The target was a head decoration protein from Blastopirellula. The site considered here combined several strands, their neighboring loops and a short helical stretch, and the binder was a 66-residue miniprotein with two helices.

Target sequence: MSYYDAVKDNWRAFGDIEEVAYADAAGETSGVKARVIEPDEKSLAKVDGLAALPGAYATLVLWDATLAGKKPVGGGVITQFDGTKWTVQAVQGAQWNTQWRCLCIRHRA

Starting binder: SPSPEDRRKIASLRQLIQMTQNLIARYRRKMAEDPGNEAAQRFNRNLIADLRYDIAEYRAEIAELQ

Predicted starting complex, target first:
Amino acid sequence: MSYYDAVKDNWRAFGDIEEVAYADAAGETSGVKARVIEPDEKSLAKVDGLAALPGAYATLVLWDATLAGKKPVGGGVITQFDGTKWTVQAVQGAQWNTQWRCLCIRHRA
Amino acid sequence: SPSPEDRRKIASLRQLIQMTQNLIARYRRKMAEDPGNEAAQRFNRNLIADLRYDIAEYRAEIAELQ
């Protein structure tokens, strides 16, 4: 099993990888690999009192290699295939900046 | 009057409104700081419009719980 195969297996075991579009004021890119996960407790501490609104927040983990040189920023918008939009609130680099953990608010539209 | 569960939900919605208003204010400031960038202006106007729609939905949810 190669290092690449082991990394792919970890992503599969933790959750589905999907393609999203990322956009901000500087431009947009599609084909971004992402995974939607529940925000951890540290991230939720920054958004006190929102535990009663399930589905209002998520962490979208974006794969840096698919971002075409962009860095996610606050105010960036992530669009899933079904049209669901998320506004980025906070960004944290992970895995030596190979992943970007984006705490996001789901649009109601 | 609302139940204890409904009061918690109302408080969370009010906090979400405040956070969304702060985002709108941030992007209005960014637009004022870069008025000649038409692509960024259009992106930020569309974002603000989406965020305003979300606030209206949050307020409607609060009204139903009261």

All structures were modelled, and every effect on binding came from a calculation rather than an experiment. Each design was built on the best one so far, the reference, and compared with it. Replacements always refer to the binder.

The first design, M19H+Y27N+F43N+D54I, altered both helices of a starting binder that could not be placed reliably on the target, so the old residues had no known partners. The predicted consequence was weakened binding. The variant could not be placed either, leaving no contacts to explain the result.

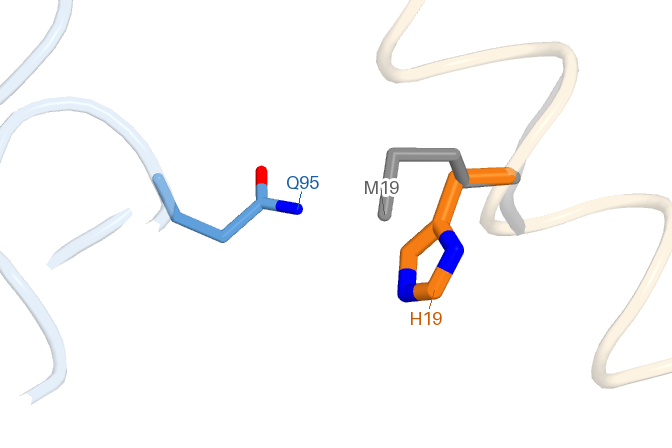
M19H near target Gln95, with the old binder laid onto the new pose, the old side chain gray, the new one orange and target residues blue. In every panel, a dashed line is a polar contact in that particular model; a bond that most other predictions lack is treated as absent in the text.

R8E+L23K reversed a charge and replaced a leucine with a charged residue on the first helix, again at positions without established contacts. Predicted affinity turned out lower. The binding mode remained uncertain, offering no structural reason, and the start stayed the reference.

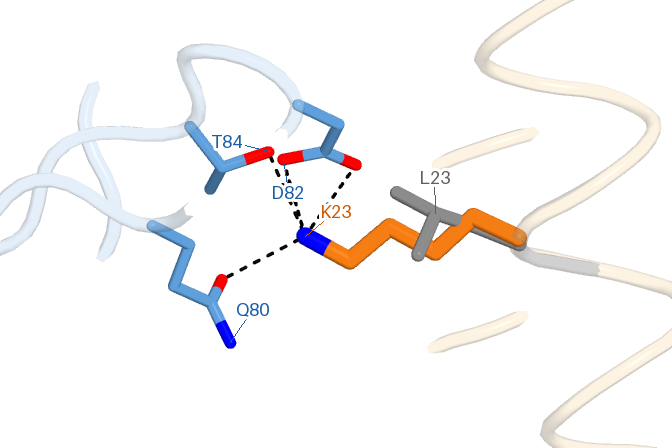
L23K near target Gln80, Asp82 and Thr84, with the old binder laid onto the new pose.

S12G+Y27H shortened two side chains on the first helix whose partners were likewise unknown. According to the prediction, this variant bound far better, and it became the reference. It had a well-defined pose, with binder Gly12 grazing target Gly49, Leu50 and Leu53, and binder His27 resting on target Gly75. Smaller residues may have let the helix approach closely, although neither replacement was tested alone.

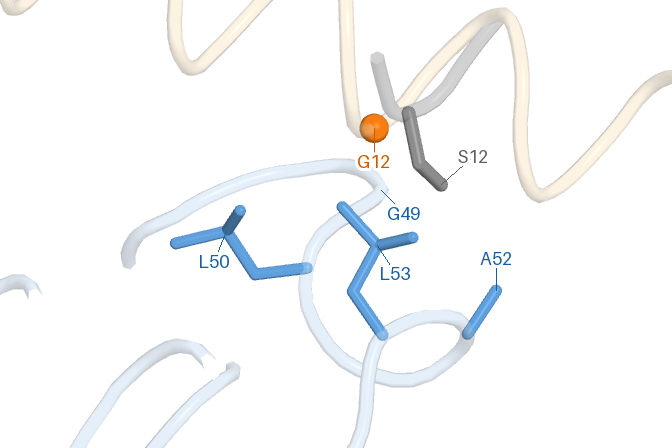
S12G beside target Gly49, Leu50, Ala52 and Leu53.

K9A+D54I+Y58F+E61R changed Lys9, which lay against target Leu53, and three second-helix residues around target Arg108. Binder Asp54 touched target His107 and Arg108 and hydrogen-bonded to the arginine's backbone, Tyr58 leaned on that arginine, and Glu61 formed a salt bridge with it. The model suggested that recognition was greatly hindered. All three positions lost Arg108, and binder Ala9 only brushed target Ala52. Isoleucine's side chain cannot hydrogen-bond, and an arginine at 61 would repel its former partner, so lost polar pairing was a plausible cause.

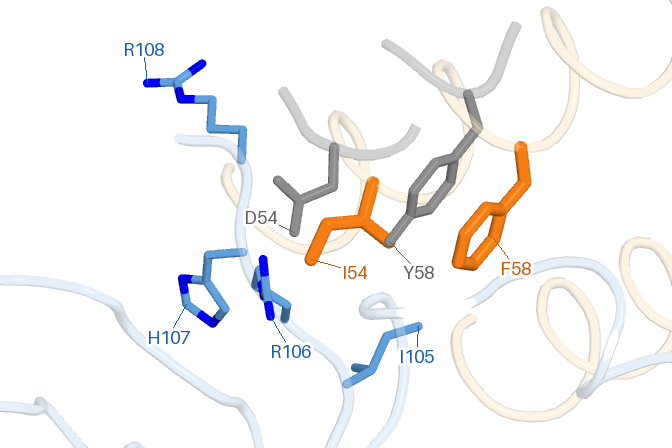
D54I and Y58F with target Ile105, Arg106, His107 and Arg108.

K9R+Y58F made conservative replacements at the lysine beside target Leu53 and the tyrosine beside target Arg108. The computed consequence was weaker binding. Both contacts survived, and binder Arg9 even added a hydrogen bond to the backbone of target Ala52, so the contacts did not account for the decline.

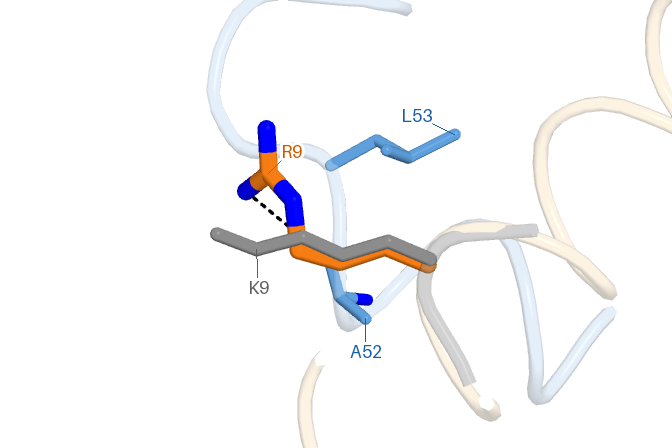
K9R beside target Ala52 and Leu53.

L13V+M19Y+F43R+L47W changed a set of hydrophobic contacts. Binder Leu13 touched target Leu53, Met19 touched target Gln89 and Ile105, and Leu47 touched target Gly75, while Phe43 covered target Ala23, Asp24, Ala25 and Val77. Modelled affinity came out far lower, and the pose was no longer reliable. Added bulk at 19 and 47 or a charge at 43 could each have been responsible.

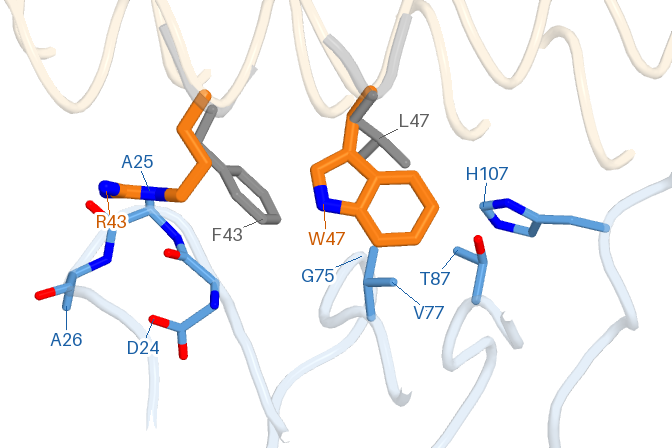
L47W and F43R laid onto the reference pose, near target Asp24, Ala25, Gly75, Val77 and Thr87.

L13M+L47Q replaced the leucines lying against target Leu53 and Gly75. The variant was predicted to bind better than the reference and took its place. Binder Met13 kept target Leu53, while binder Gln47 reached target Val77. Elsewhere, binder Arg26 gained a hydrogen bond to the backbone of target Gly74, and binder Leu23 met target Gln89. The flexible, unbranched side chains may have allowed the helices to settle more favorably.

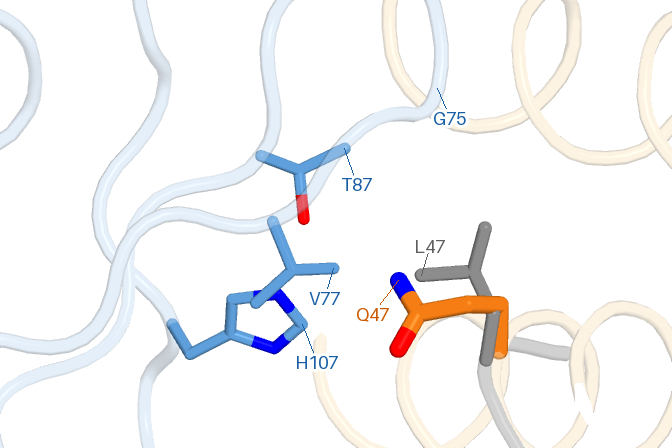
L47Q among target Gly75, Val77, Thr87 and His107.

M19L+A40T replaced Met19, which touched target Gln89 and Ile105 and made a backbone hydrogen bond to the glutamine, and Ala40, which just reached target Ala25. The model indicated much poorer recognition. Binder Leu19 kept only Ile105, binder Asp54 lost its packing against target His107, and binder Thr40 remained peripheral. Losing Gln89 seemed the likelier cause, though the replacements were not separated.

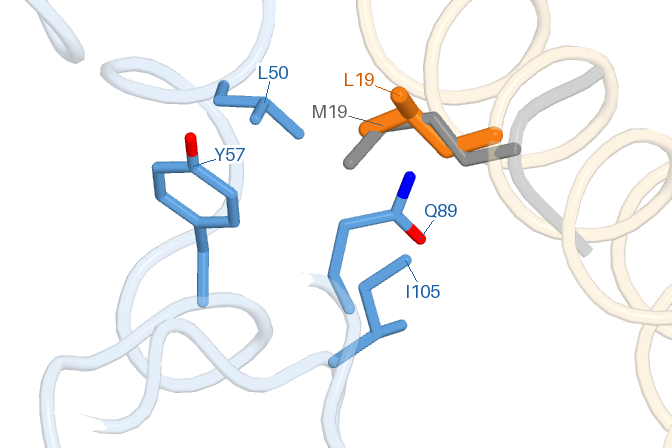
M19L with target Leu50, Tyr57, Gln89 and Ile105.

K9L+M19E+F43G+D54S spanned the interface, changing Lys9 at target Leu53, Met19 at target Gln89 and Ile105, Phe43 over target Ala23 to Ala25, and Asp54 at target His107 and Arg108. The predicted result was greatly weakened binding, with no dependable pose. Glycine removed the aromatic ring and tends to destabilize helices, while glutamate put a charge in a partly nonpolar site. Either could have contributed.

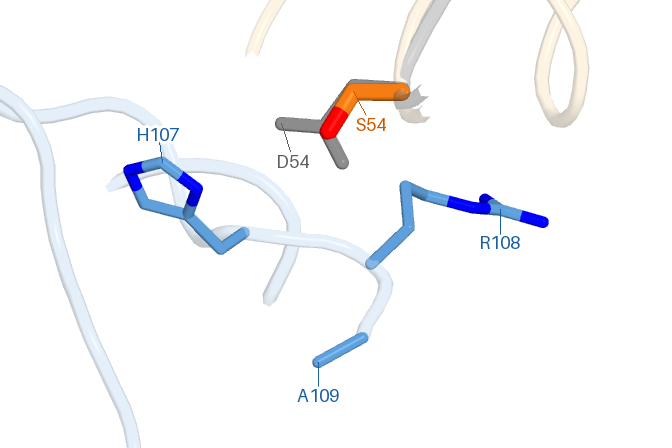
D54S laid onto the reference pose, beside target His107, Arg108 and Ala109.

G12M+L23I changed the glycine skimming target Gly49, Leu50 and Leu53, and the leucine against target Thr87 and Gln89. Computed affinity was far lower, and this binder could not be placed with confidence either. Methionine probably needed more room than position 12 offered, though isoleucine's branching close to the backbone may also have fitted poorly at 23.

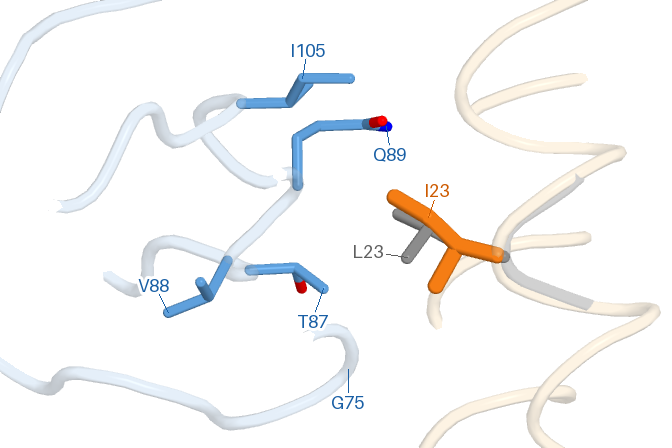
L23I laid onto the reference pose, near target Gly75, Thr87, Gln89 and Ile105.

Q15S+M19I altered successive turns of the first helix, where Gln15 touched target Leu50 and Met19 engaged target Gln89 and Ile105. According to the prediction, the variant bound better, and both replacements were carried forward. Binder Ser15 hydrogen-bonded to the backbone of target Asp48, and binder Ile19 contacted target Val47 and, unlike the earlier leucine, Gln89. Binder Gln47 also gained a hydrogen bond to target Thr87. The shorter pair may have seated this part of the helix more snugly.

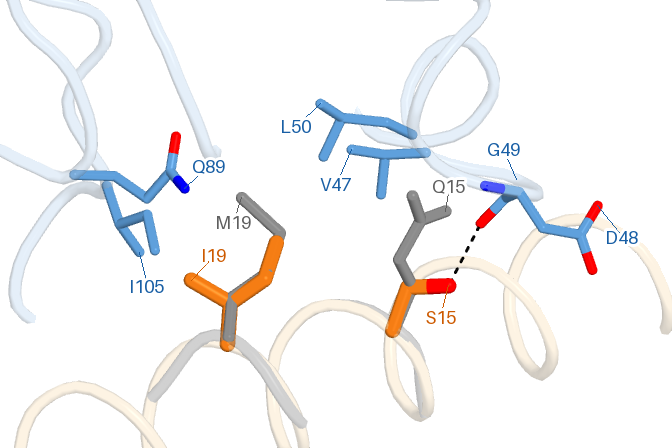
M19I and Q15S with target Val47, Asp48, Leu50, Gln89 and Ile105.

H27R+F43Y+D50E+Y53W enlarged His27 at target Gly75, Phe43 at target Ala23 to Ala25 and Val77, Asp50 at the edge of target His107, and Tyr53 at target Arg108 and Ala109. The model suggested severely impaired recognition. Yet binder Tyr43 hydrogen-bonded to the backbone of target Ala23, and binder Glu50 formed a salt bridge with target Lys85 and a hydrogen bond to His107. The losses apparently mattered more: binder Tyr43 and Gln47 both left Val77, Gln47 lost its bond to target Thr87, and binder Trp53 missed Arg108.

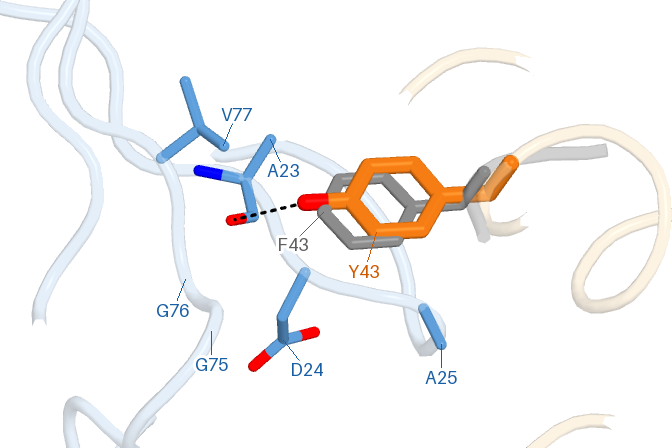
F43Y beside target Ala23, Asp24, Ala25 and Val77.

M13Y+R52E+D54N+E64R changed Met13 against target Leu53, Asp54 against target His107 and Arg108, and two charged residues without steady target partners. The predicted consequence was strengthened binding, making this the new reference. Binder Tyr13 kept Leu53, and binder Asn54 hydrogen-bonded to the backbones of both target Arg106 and Arg108. An amide can donate as well as accept hydrogen bonds, which may explain its fit. Binder Thr20 and Leu23 also gained target Ile105, while binder Glu52 and Arg64 made no lasting contact. The gain could not be assigned to one replacement.

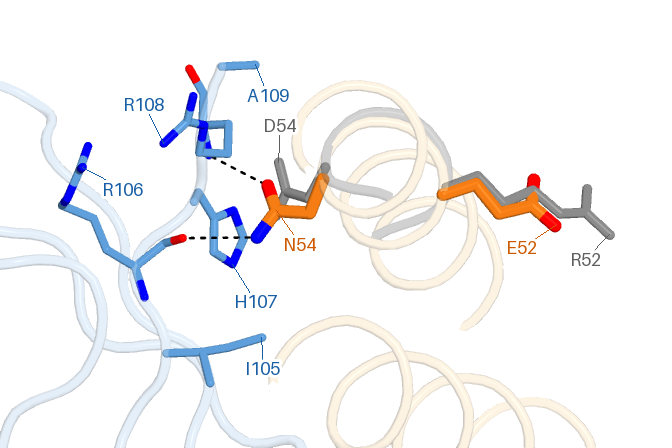
D54N and R52E, shown with target Ile105 to Ala109.

L23M+F43L replaced the leucine on target Thr87 and Ile105 and the phenylalanine spanning target Ala23 to Ala25 and Val77. Predicted affinity turned out far lower. Binder Met23 lost Ile105, binder Leu43 lost Ala23 and Val77, and the hydrogen bond from binder Gln47 to Thr87 disappeared. Hydrophobicity alone seemed insufficient, and leucine probably could not cover the same surface as a flat ring.

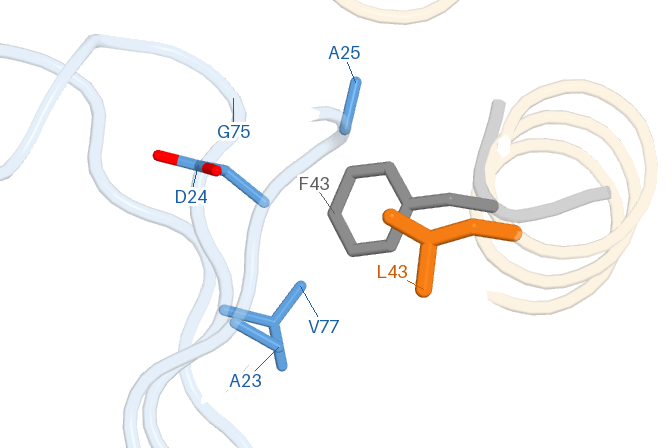
F43L with target Ala23, Asp24, Ala25, Gly75 and Val77.

A11E+L51Q changed two marginal contacts, Ala11 near target Asp48 and Gly49, and Leu51 near target Thr87 and Ile105. The variant was predicted to bind worse than the reference. Binder Glu11 brought a negative charge close to Asp48. Binder Gln51 hydrogen-bonded to Thr87, but binder Thr20 and Leu23 lost Ile105, and binder Gln47 lost a hydrogen bond to the backbone of target Gly75. Repulsion and disturbed packing probably outweighed the new bond.

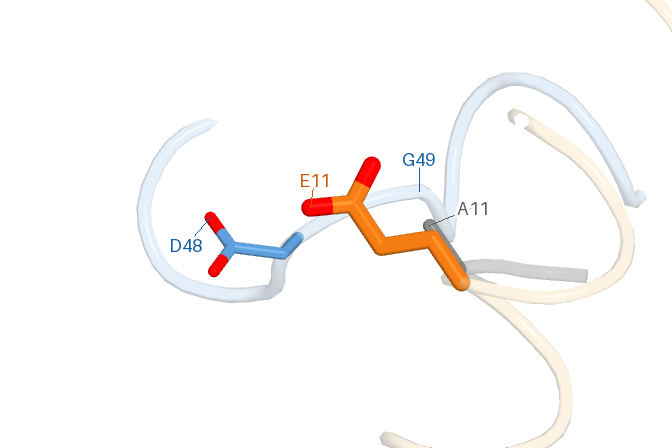
A11E beside target Asp48 and Gly49.

Y13D+Q47T replaced the tyrosine on target Leu53 and the glutamine that touched target Val77 and hydrogen-bonded to target Gly75 and Thr87. The model suggested essentially unchanged recognition, and the reference was retained. Both new residues made only faint contact, and binder Tyr58 and Glu61 disengaged from target Arg108. New hydrogen bonds from binder His27 to the Gly75 backbone and from binder Asp50 to target His107 may have compensated.

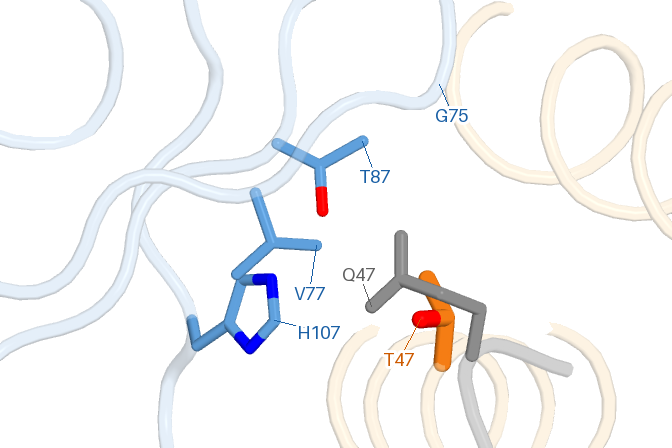
Q47T with target Gly75, Val77, Thr87 and His107.

S15Q+I19M+N46K+Q47M reverted Ser15, bonded to target Asp48, and Ile19, resting on target Gln89. It also changed Asn46, which had no steady partner, and Gln47, bonded to target Gly75 and Thr87. The computed consequence was weakened binding. Both methionines touched more of the target than their predecessors, and binder Lys46 stayed clear of it. The extra packing apparently did not repay the hydrogen bonds lost at 15 and 47.

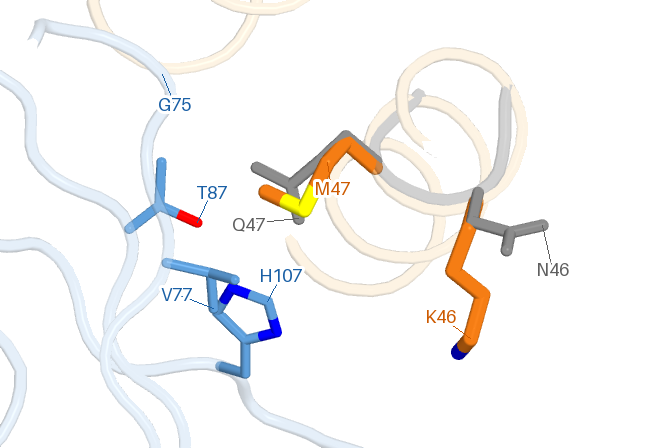
Q47M and N46K, shown with target Gly75, Val77, Thr87 and His107.

Q47L+L51H changed the same glutamine and the leucine one turn along, which lightly touched target Thr87 and Ile105. Modelled affinity turned out far lower. Binder Leu47 kept target Val77 but neither hydrogen bond, and binder His51 pressed against Thr87. Binder Phe43 lost Val77, and binder Asn54 lost its bond to target Arg106, suggesting that the second helix had shifted.

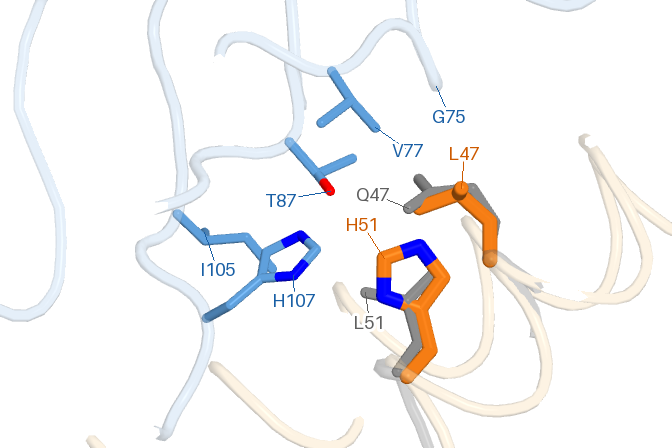
Q47L and L51H with target Gly75, Val77, Thr87, Ile105 and His107.

The best design overall was the one produced by M13Y+R52E+D54N+E64R. It had a confidently modelled interface and was predicted to bind far better than the start, from which it differed by S12G+L13Y+Q15S+M19I+Y27H+L47Q+R52E+D54N+E64R.

Final binder: SPSPEDRRKIAGYRSLIQITQNLIARHRRKMAEDPGNEAAQRFNRNQIADLEYNIAEYRAEIARLQ

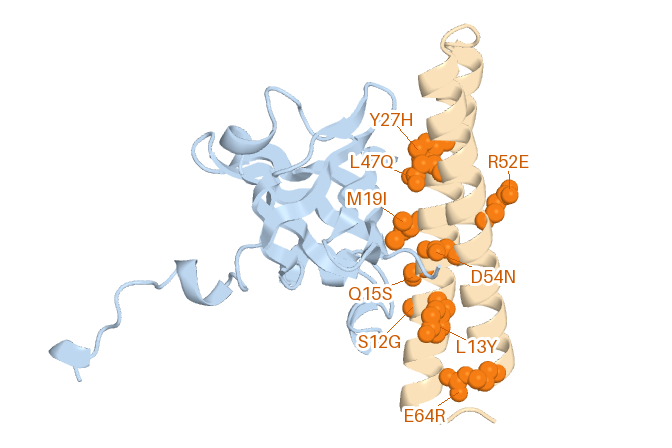
The final complex, with the target pale blue, the binder pale orange and side chains that differ from the start as orange spheres.

Although replacements were only ever tested in groups, the predictions favored a consistent arrangement. On the binder's first helix, they favored glycine at 12 and a small hydrogen-bonding serine at 15 against the target's Asp48 to Leu53 stretch. They also favored isoleucine at 19 against target Gln89, leucine at 23 against target Thr87 and Ile105, and histidine at 27 over target Gly75. Position 13 was more tolerant.

On the second helix, the predictions favored phenylalanine at 43 across target Ala23 to Ala25 and Val77, and a polar residue at 47, with glutamine reaching target Gly75 and Thr87. Asparagine at 54 suited the target backbone at Arg106 and Arg108, with binder Tyr53, Tyr58 and Glu61 gathered around Arg108. They disfavored designs with bulk at 12, any tested substitute at 23 or 43, polar residues at 51, an acid facing target Asp48 or a base at 61. New hydrogen bonds were not predicted to help when they came at the expense of the surrounding fit.